Scientist: We start from a nanobody against a PRC-barrel domain containing protein, and the stretch we use may be just one domain of it. Target: MTVTFTDDDEGKVVVDASGNTLGLVTQIEGDTAYVDPDPSLTETIKADMGWADTESDEYTVDETAVETKASEKLHLRGNL
Starting nanobody: EVQLVESGGGLVQAGGSLRLSCVASGIIISDYQMAWYRQPPGNERDWVATIYDDLTGYADSVKGRFTVSRDNAKNTLYLQMNSLEPEDTATYYCWDMNNEIWGQGTLVTVSS

Predicted starting complex, target first:
């Protein structure tokens, strides 16, 4: 089962399955969340997310990557 | 009981600046994700900014002009608004994302 993104998910913090902060949702378009990544992320974590070496502000999370939505956070699946 | 009280709104000319305050009681704001939202006249509330620990984020429409911050000693959340435009006219609310508590709102009117 996948979650459904709505505009209410803008401004939520994105965390991985271990609880590490990945970034902050700035825009929702359809089934895609655009994320400003936490500036403290290591290059290893960015590579694991598929965010390495991008020169755009298109750091994204798809609905299928989300395990659960909370009022304040998107919790990503641990088996991504 | 958790309460959030916004202040600092008012009438300002385009290009001006305002600083909004949100004083919290019943919670310690440094423990929670706090946000600013705004509701333009006749529209739904829109997300403006979020702060959690050292992480801040902004809607594209305000990025570079607005800055969210907090003073933990005063248990107060701030929104510094620079280069204001008529499109920024709205009632501004602070929001405790964890407890889902809204403040009462403070009106900002930006005249051309």
Residues are counted sequentially along each chain, not by an antibody numbering scheme. How does the starting design sit?

Colleague: All three CDRs touch the target, around strand residues G11, K12, V13 and L24 and the nearby loop residues S71 and E72. From CDR1, Q33 lies against V13, E72 and K73, and its side chain hydrogen-bonds to the backbone of E72. In CDR2, the T50 side chain hydrogen-bonds to the backbone of G11 and touches L24; Y52 rests on V13, and L55 on G23 and L24. In CDR3, M97 covers K12 and E72 while its backbone hydrogen-bonds to S71, N98 hydrogen-bonds to E72, and E100 leans on S71. The framework adds W47, over E10, G11, L24 and T26, and K63, in a salt bridge with D36. Both the structures and the outcomes we discuss are computed, judged at the modelled interface, not measured. Whether any of these designs really binds is unknown.

Scientist: The first trial pairs Y52F in CDR2 with E100D in CDR3. What happens?

Colleague: Predicted affinity is essentially unchanged, so the incumbent stays. F52 still rests on the target's V13, as Y52 does. D100 loses the steady contact with S71, perhaps because its side chain is shorter, but that costs little here.

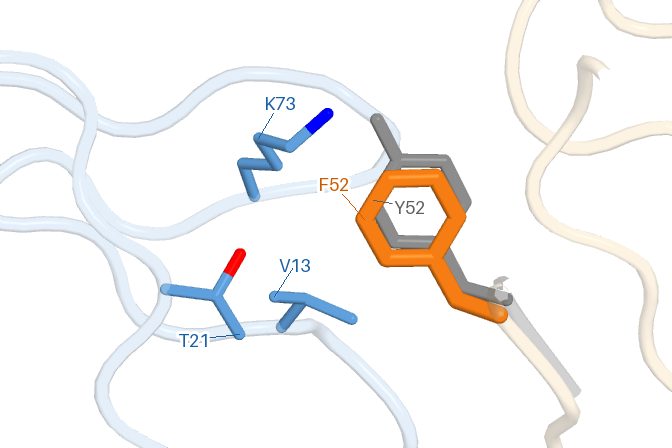
Y52F in close-up, with the old side chain gray, the new one orange and target residues V13, T21 and K73 blue. These views use one predicted model apiece and draw its polar contacts as dashes; the discussion ignores those that don't recur across predictions.

Scientist: Next is T50N, in the middle of the binding face in CDR2.

Colleague: This mutation is strongly disfavored by the calculation, and the incumbent stays. T50 gives a side-chain hydrogen bond to the backbone of G11 and a contact with L24. With N50 the model doesn't settle on a reliable placement, so there are no new contacts to interpret. Asparagine is more polar and lacks threonine's methyl group, which may suit L24 less well.

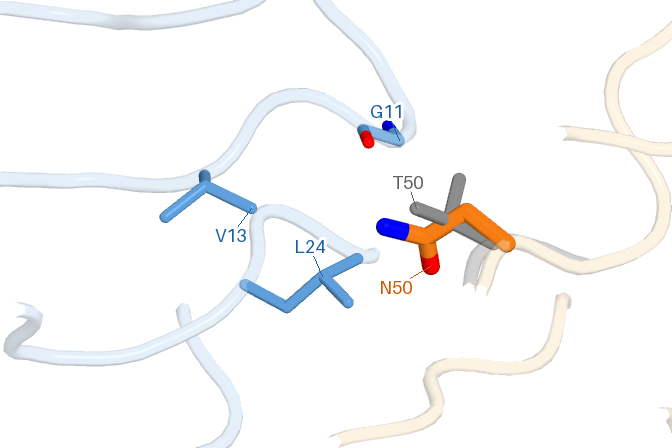
T50N, with the variant laid onto the earlier design's pose, beside target residues G11, V13 and L24.

Scientist: What about Y52F alone?

Colleague: The calculation neither favors nor disfavors it, and the incumbent is kept. The ring still sits on V13. Tyrosine's hydroxyl seems dispensable here, which is an inference. Since the pair with E100D also comes out level, shortening E100 appears to matter little too.

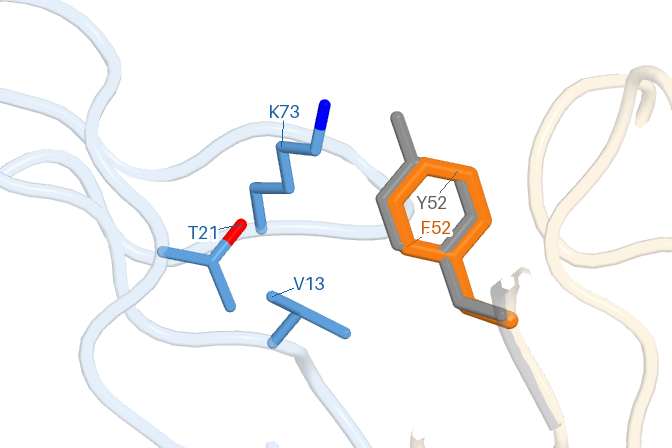
Y52F on its own, near target residues V13, T21 and K73.

Scientist: Now two together: Q33V in CDR1, polar to oily, and E100R in CDR3, negative to positive.

Colleague: The pair is predicted to strengthen binding, and it becomes the incumbent. V33 keeps the contacts with V13 and E72 but gives up K73 and the hydrogen bond to the backbone of E72. R100 still lies on S71, and M97 now also touches G11. A positive charge may suit a site with the acidic E72 next to S71, but the trial can't say which mutation helps.

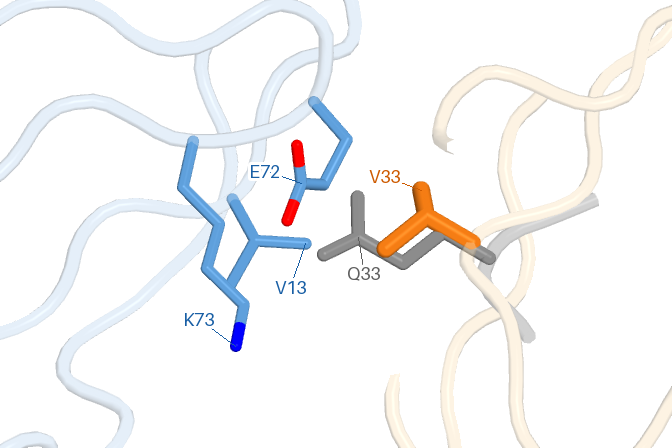
Q33V in close-up, with target residues V13, E72 and K73.

Scientist: On that new incumbent, L55V trims a CDR2 side chain.

Colleague: It is predicted to weaken binding severely, so the incumbent stands. L55 lies against G23 and L24, while V55 comes without a trustworthy pose. Valine is also oily but shorter, so it may fill the space over L24 less well.

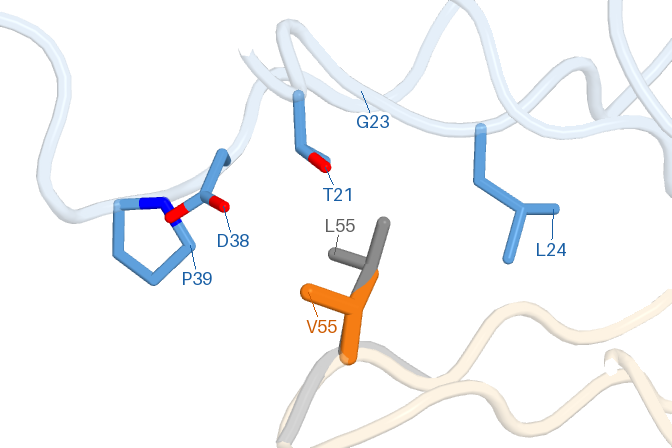
L55V, with the variant laid onto the earlier design's pose, near target residues T21, G23, L24, D38 and P39.

Scientist: And a CDR2 double, T50W with L55H?

Colleague: Predicted affinity drops sharply, and the incumbent remains. T50 has its hydrogen bond to the backbone of G11 and contacts with G11 and L24; L55 covers G23 and L24. The model can't place W50 or H55 with confidence. Tryptophan is much bulkier and histidine more polar, and either could be the trouble; the trial doesn't separate them.

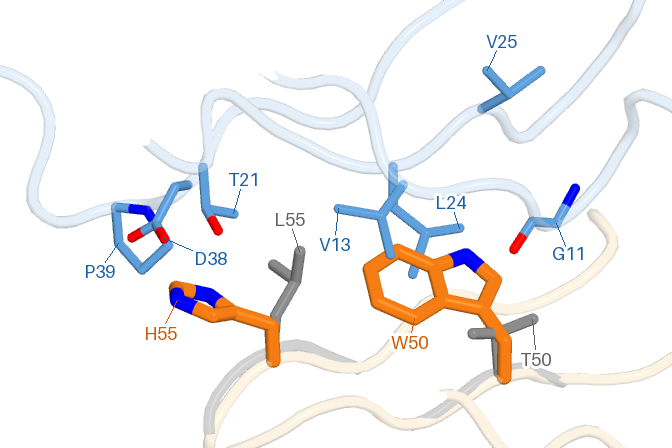
T50W and L55H, with the variant laid onto the earlier design's pose, around target residues G11, V13, T21, L24, V25, D38 and P39.

Scientist: Back to CDR1, with V33N.

Colleague: The calculation disfavors it by a wide margin; the incumbent is unchanged. V33 sits on V13 and E72, whereas N33 holds no lasting contact with the target. A likely reason is that asparagine is less oily than valine and shorter than the original glutamine.

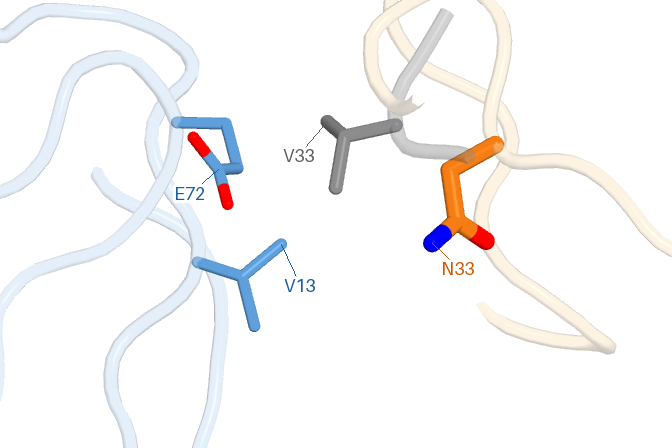
V33N in close-up, with target residues V13 and E72.

Scientist: In CDR3, M97H swaps a flexible oily side chain for a polar ring.

Colleague: It is predicted to weaken binding, though not as drastically as the last one, and the incumbent holds. H97 keeps the backbone hydrogen bond to S71 and the contact with E72, and its side chain adds a hydrogen bond to the backbone of S71. But the contacts with G11 and K12 disappear. The extra hydrogen bond doesn't seem to repay that loss.

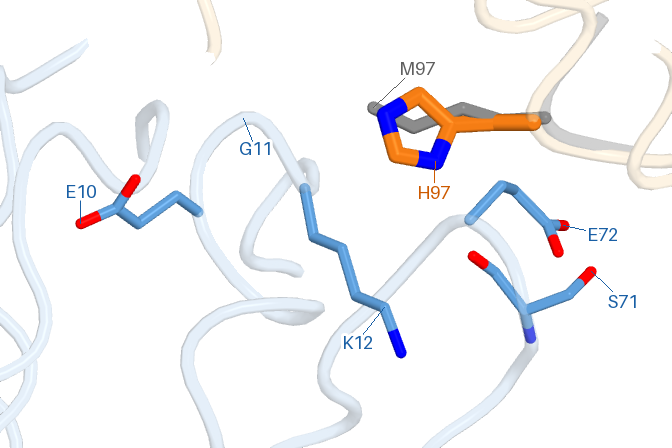
M97H, with target residues E10, G11, K12, S71 and E72.

Scientist: Then M97I, which keeps the position oily?

Colleague: Predicted affinity falls a long way, so the incumbent stays. I97 still touches S71 and E72, but it loses G11, K12 and the backbone hydrogen bond to S71. Nearby, T50 no longer touches G11, and R100 comes off S71. Isoleucine is oily but branched and less flexible than methionine, so shape may matter here as well as oiliness.

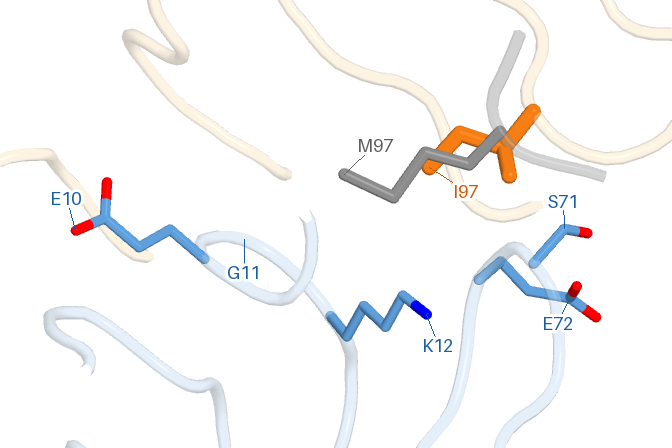
M97I, beside target residues E10, G11, K12, S71 and E72.

Scientist: V33Y puts a large aromatic ring in CDR1.

Colleague: This one is heavily disfavored by the calculation, and V33 is retained. V33 lies on V13 and E72; for Y33 the prediction offers no dependable position. Tyrosine is far larger than valine, so crowding is a plausible cause.

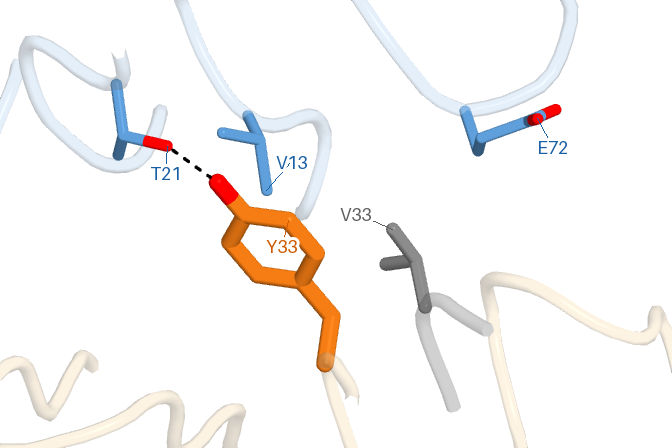
V33Y, near target residues V13, T21 and E72.

Scientist: And N98Y, in CDR3?

Colleague: It is predicted to weaken binding greatly, leaving the incumbent in place. N98 contacts E72 and hydrogen-bonds to it, and its backbone hydrogen-bonds to S71. Y98 keeps no stable contact with the target. Tyrosine's bulk may not fit where the small, polar asparagine does.

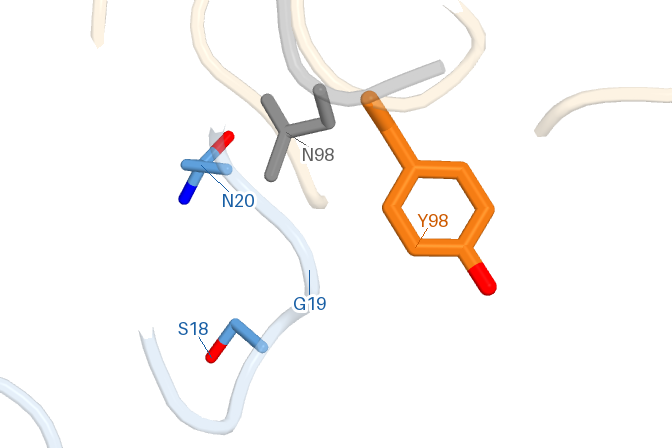
N98Y, with the old binder laid onto the new pose, near target residues S18, G19 and N20.

Scientist: Y52N replaces the CDR2 ring with a small polar side chain.

Colleague: Predicted affinity barely moves, and the incumbent stays. In the incumbent, Y52 touches V13 and K73. N52 keeps V13 but not K73, and M97 loses K12. Those losses don't register in the outcome, so an aromatic ring doesn't look essential at 52.

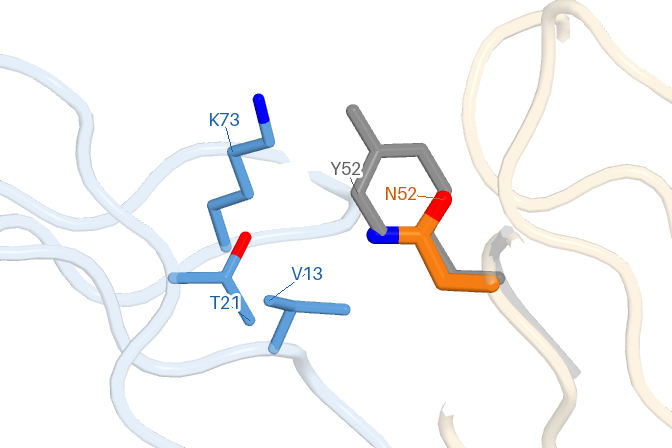
Y52N, with target residues V13, T21 and K73.

Scientist: Two neighbors in CDR3 change together next, M97N and N98H.

Colleague: The pair is strongly disfavored by the calculation, so neither is carried forward. M97 covers G11, K12 and E72, N98 hydrogen-bonds to E72, and the backbones of both hydrogen-bond to S71. With both changed, the modelled pose is too uncertain to read. Asparagine at 97 gives up methionine's oily reach, but the blame can't be divided between the two.

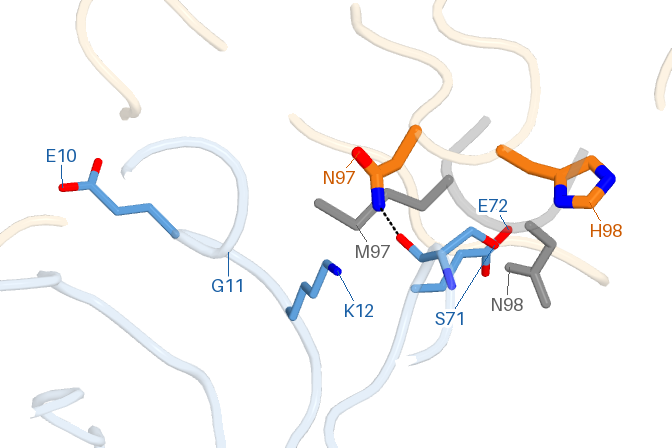
M97N and N98H, around target residues E10, G11, K12, S71 and E72.

Scientist: Y32N is in CDR1, right beside V33.

Colleague: It is favored by the calculation and becomes the new incumbent. Neither Y32 nor N32 has a steady contact with the target, so the contacts don't explain the gain.

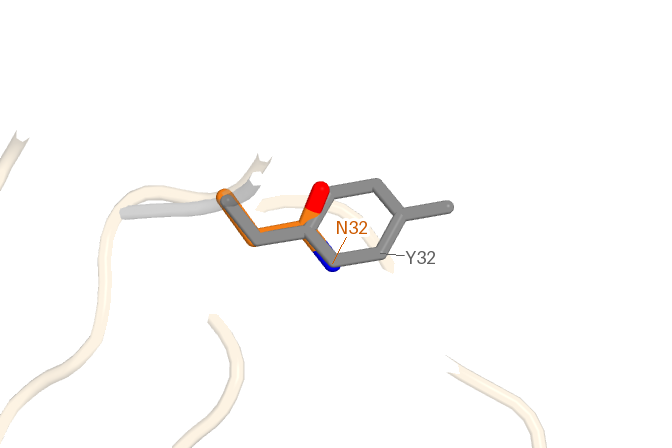
Y32N in close-up, with no target residue near enough to be drawn.

Scientist: On top of that, G57A adds a single methyl group in CDR2.

Colleague: Predicted affinity increases again, and this version is the new incumbent. G57 only grazes L24, while A57 rests on it properly. Y52 loses K73 and L55 loses G23, yet the balance is still favorable. A small oily group against an oily leucine is a reasonable explanation.

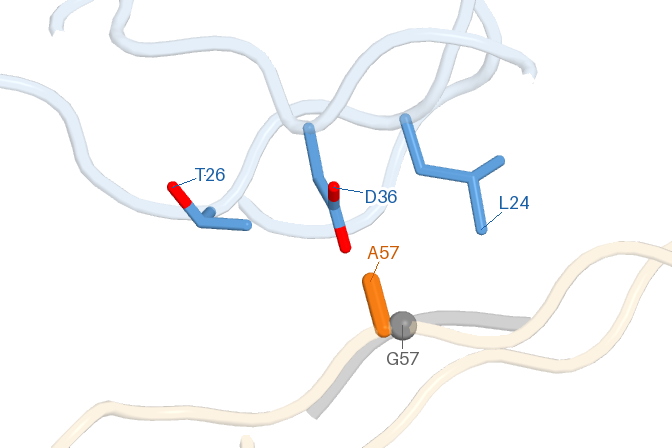
G57A, near target residues L24, T26 and D36.

Scientist: And Y52I, on this latest incumbent?

Colleague: It is predicted to weaken binding markedly, so Y52 stays. Y52 rests on V13, but I52 has no pose worth trusting. The contacts don't explain why isoleucine fails where phenylalanine and asparagine are tolerated.

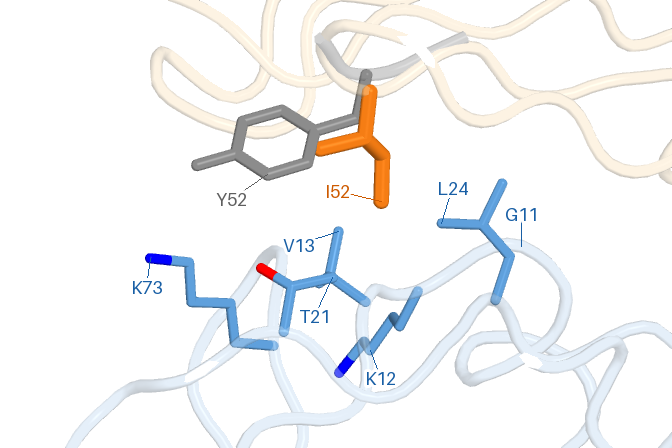
Y52I, with the variant laid onto the earlier design's pose, among target residues G11, K12, V13, T21, L24 and K73.

Scientist: So which design finishes on top?

Colleague: The one carrying Q33V, E100R, Y32N and G57A, with a predicted affinity far above the starting design's. Final design: EVQLVESGGGLVQAGGSLRLSCVASGIIISDNVMAWYRQPPGNERDWVATIYDDLTAYADSVKGRFTVSRDNAKNTLYLQMNSLEPEDTATYYCWDMNNRIWGQGTLVTVSS

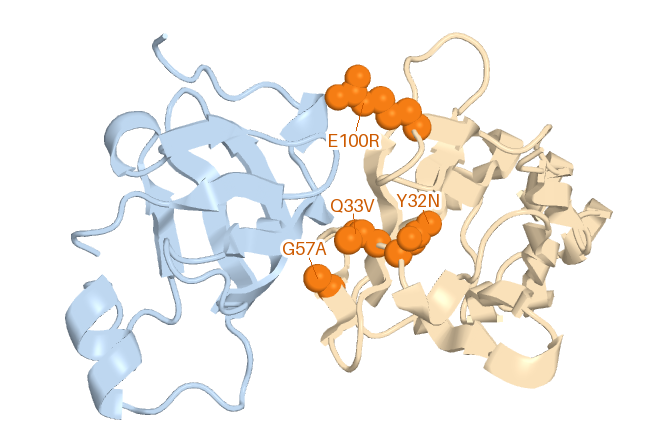
The whole final complex, with the target pale blue, the binder pale orange and the side chains that differ from the start as orange spheres.

Scientist: What does this target want from a binder?

Colleague: The predictions favor a compact, mostly oily surface over G11, V13 and L24, joined to a CDR3 that follows S71 and E72.

At 50, keep threonine, which hydrogen-bonds to the backbone of G11; asparagine fails alone, and tryptophan fails alongside L55H. At 55, keep leucine over L24, since even valine is too much of a change. At 57, a small methyl group helps.

At 33, valine suits V13 and E72, while asparagine and tyrosine do badly. Its own share of the gain is unsettled, because it arrives with E100R. That arginine is likewise promising but unproven alone.

At 97, use methionine: histidine and isoleucine both lose G11 and K12. At 98, keep asparagine near E72 and avoid tyrosine. Position 52 accepts tyrosine, phenylalanine or asparagine, but not isoleucine. Y32N helps for reasons the contacts don't show.

Above all, avoid bulk at 33 and 98, and don't assume that one oily side chain can stand in for another.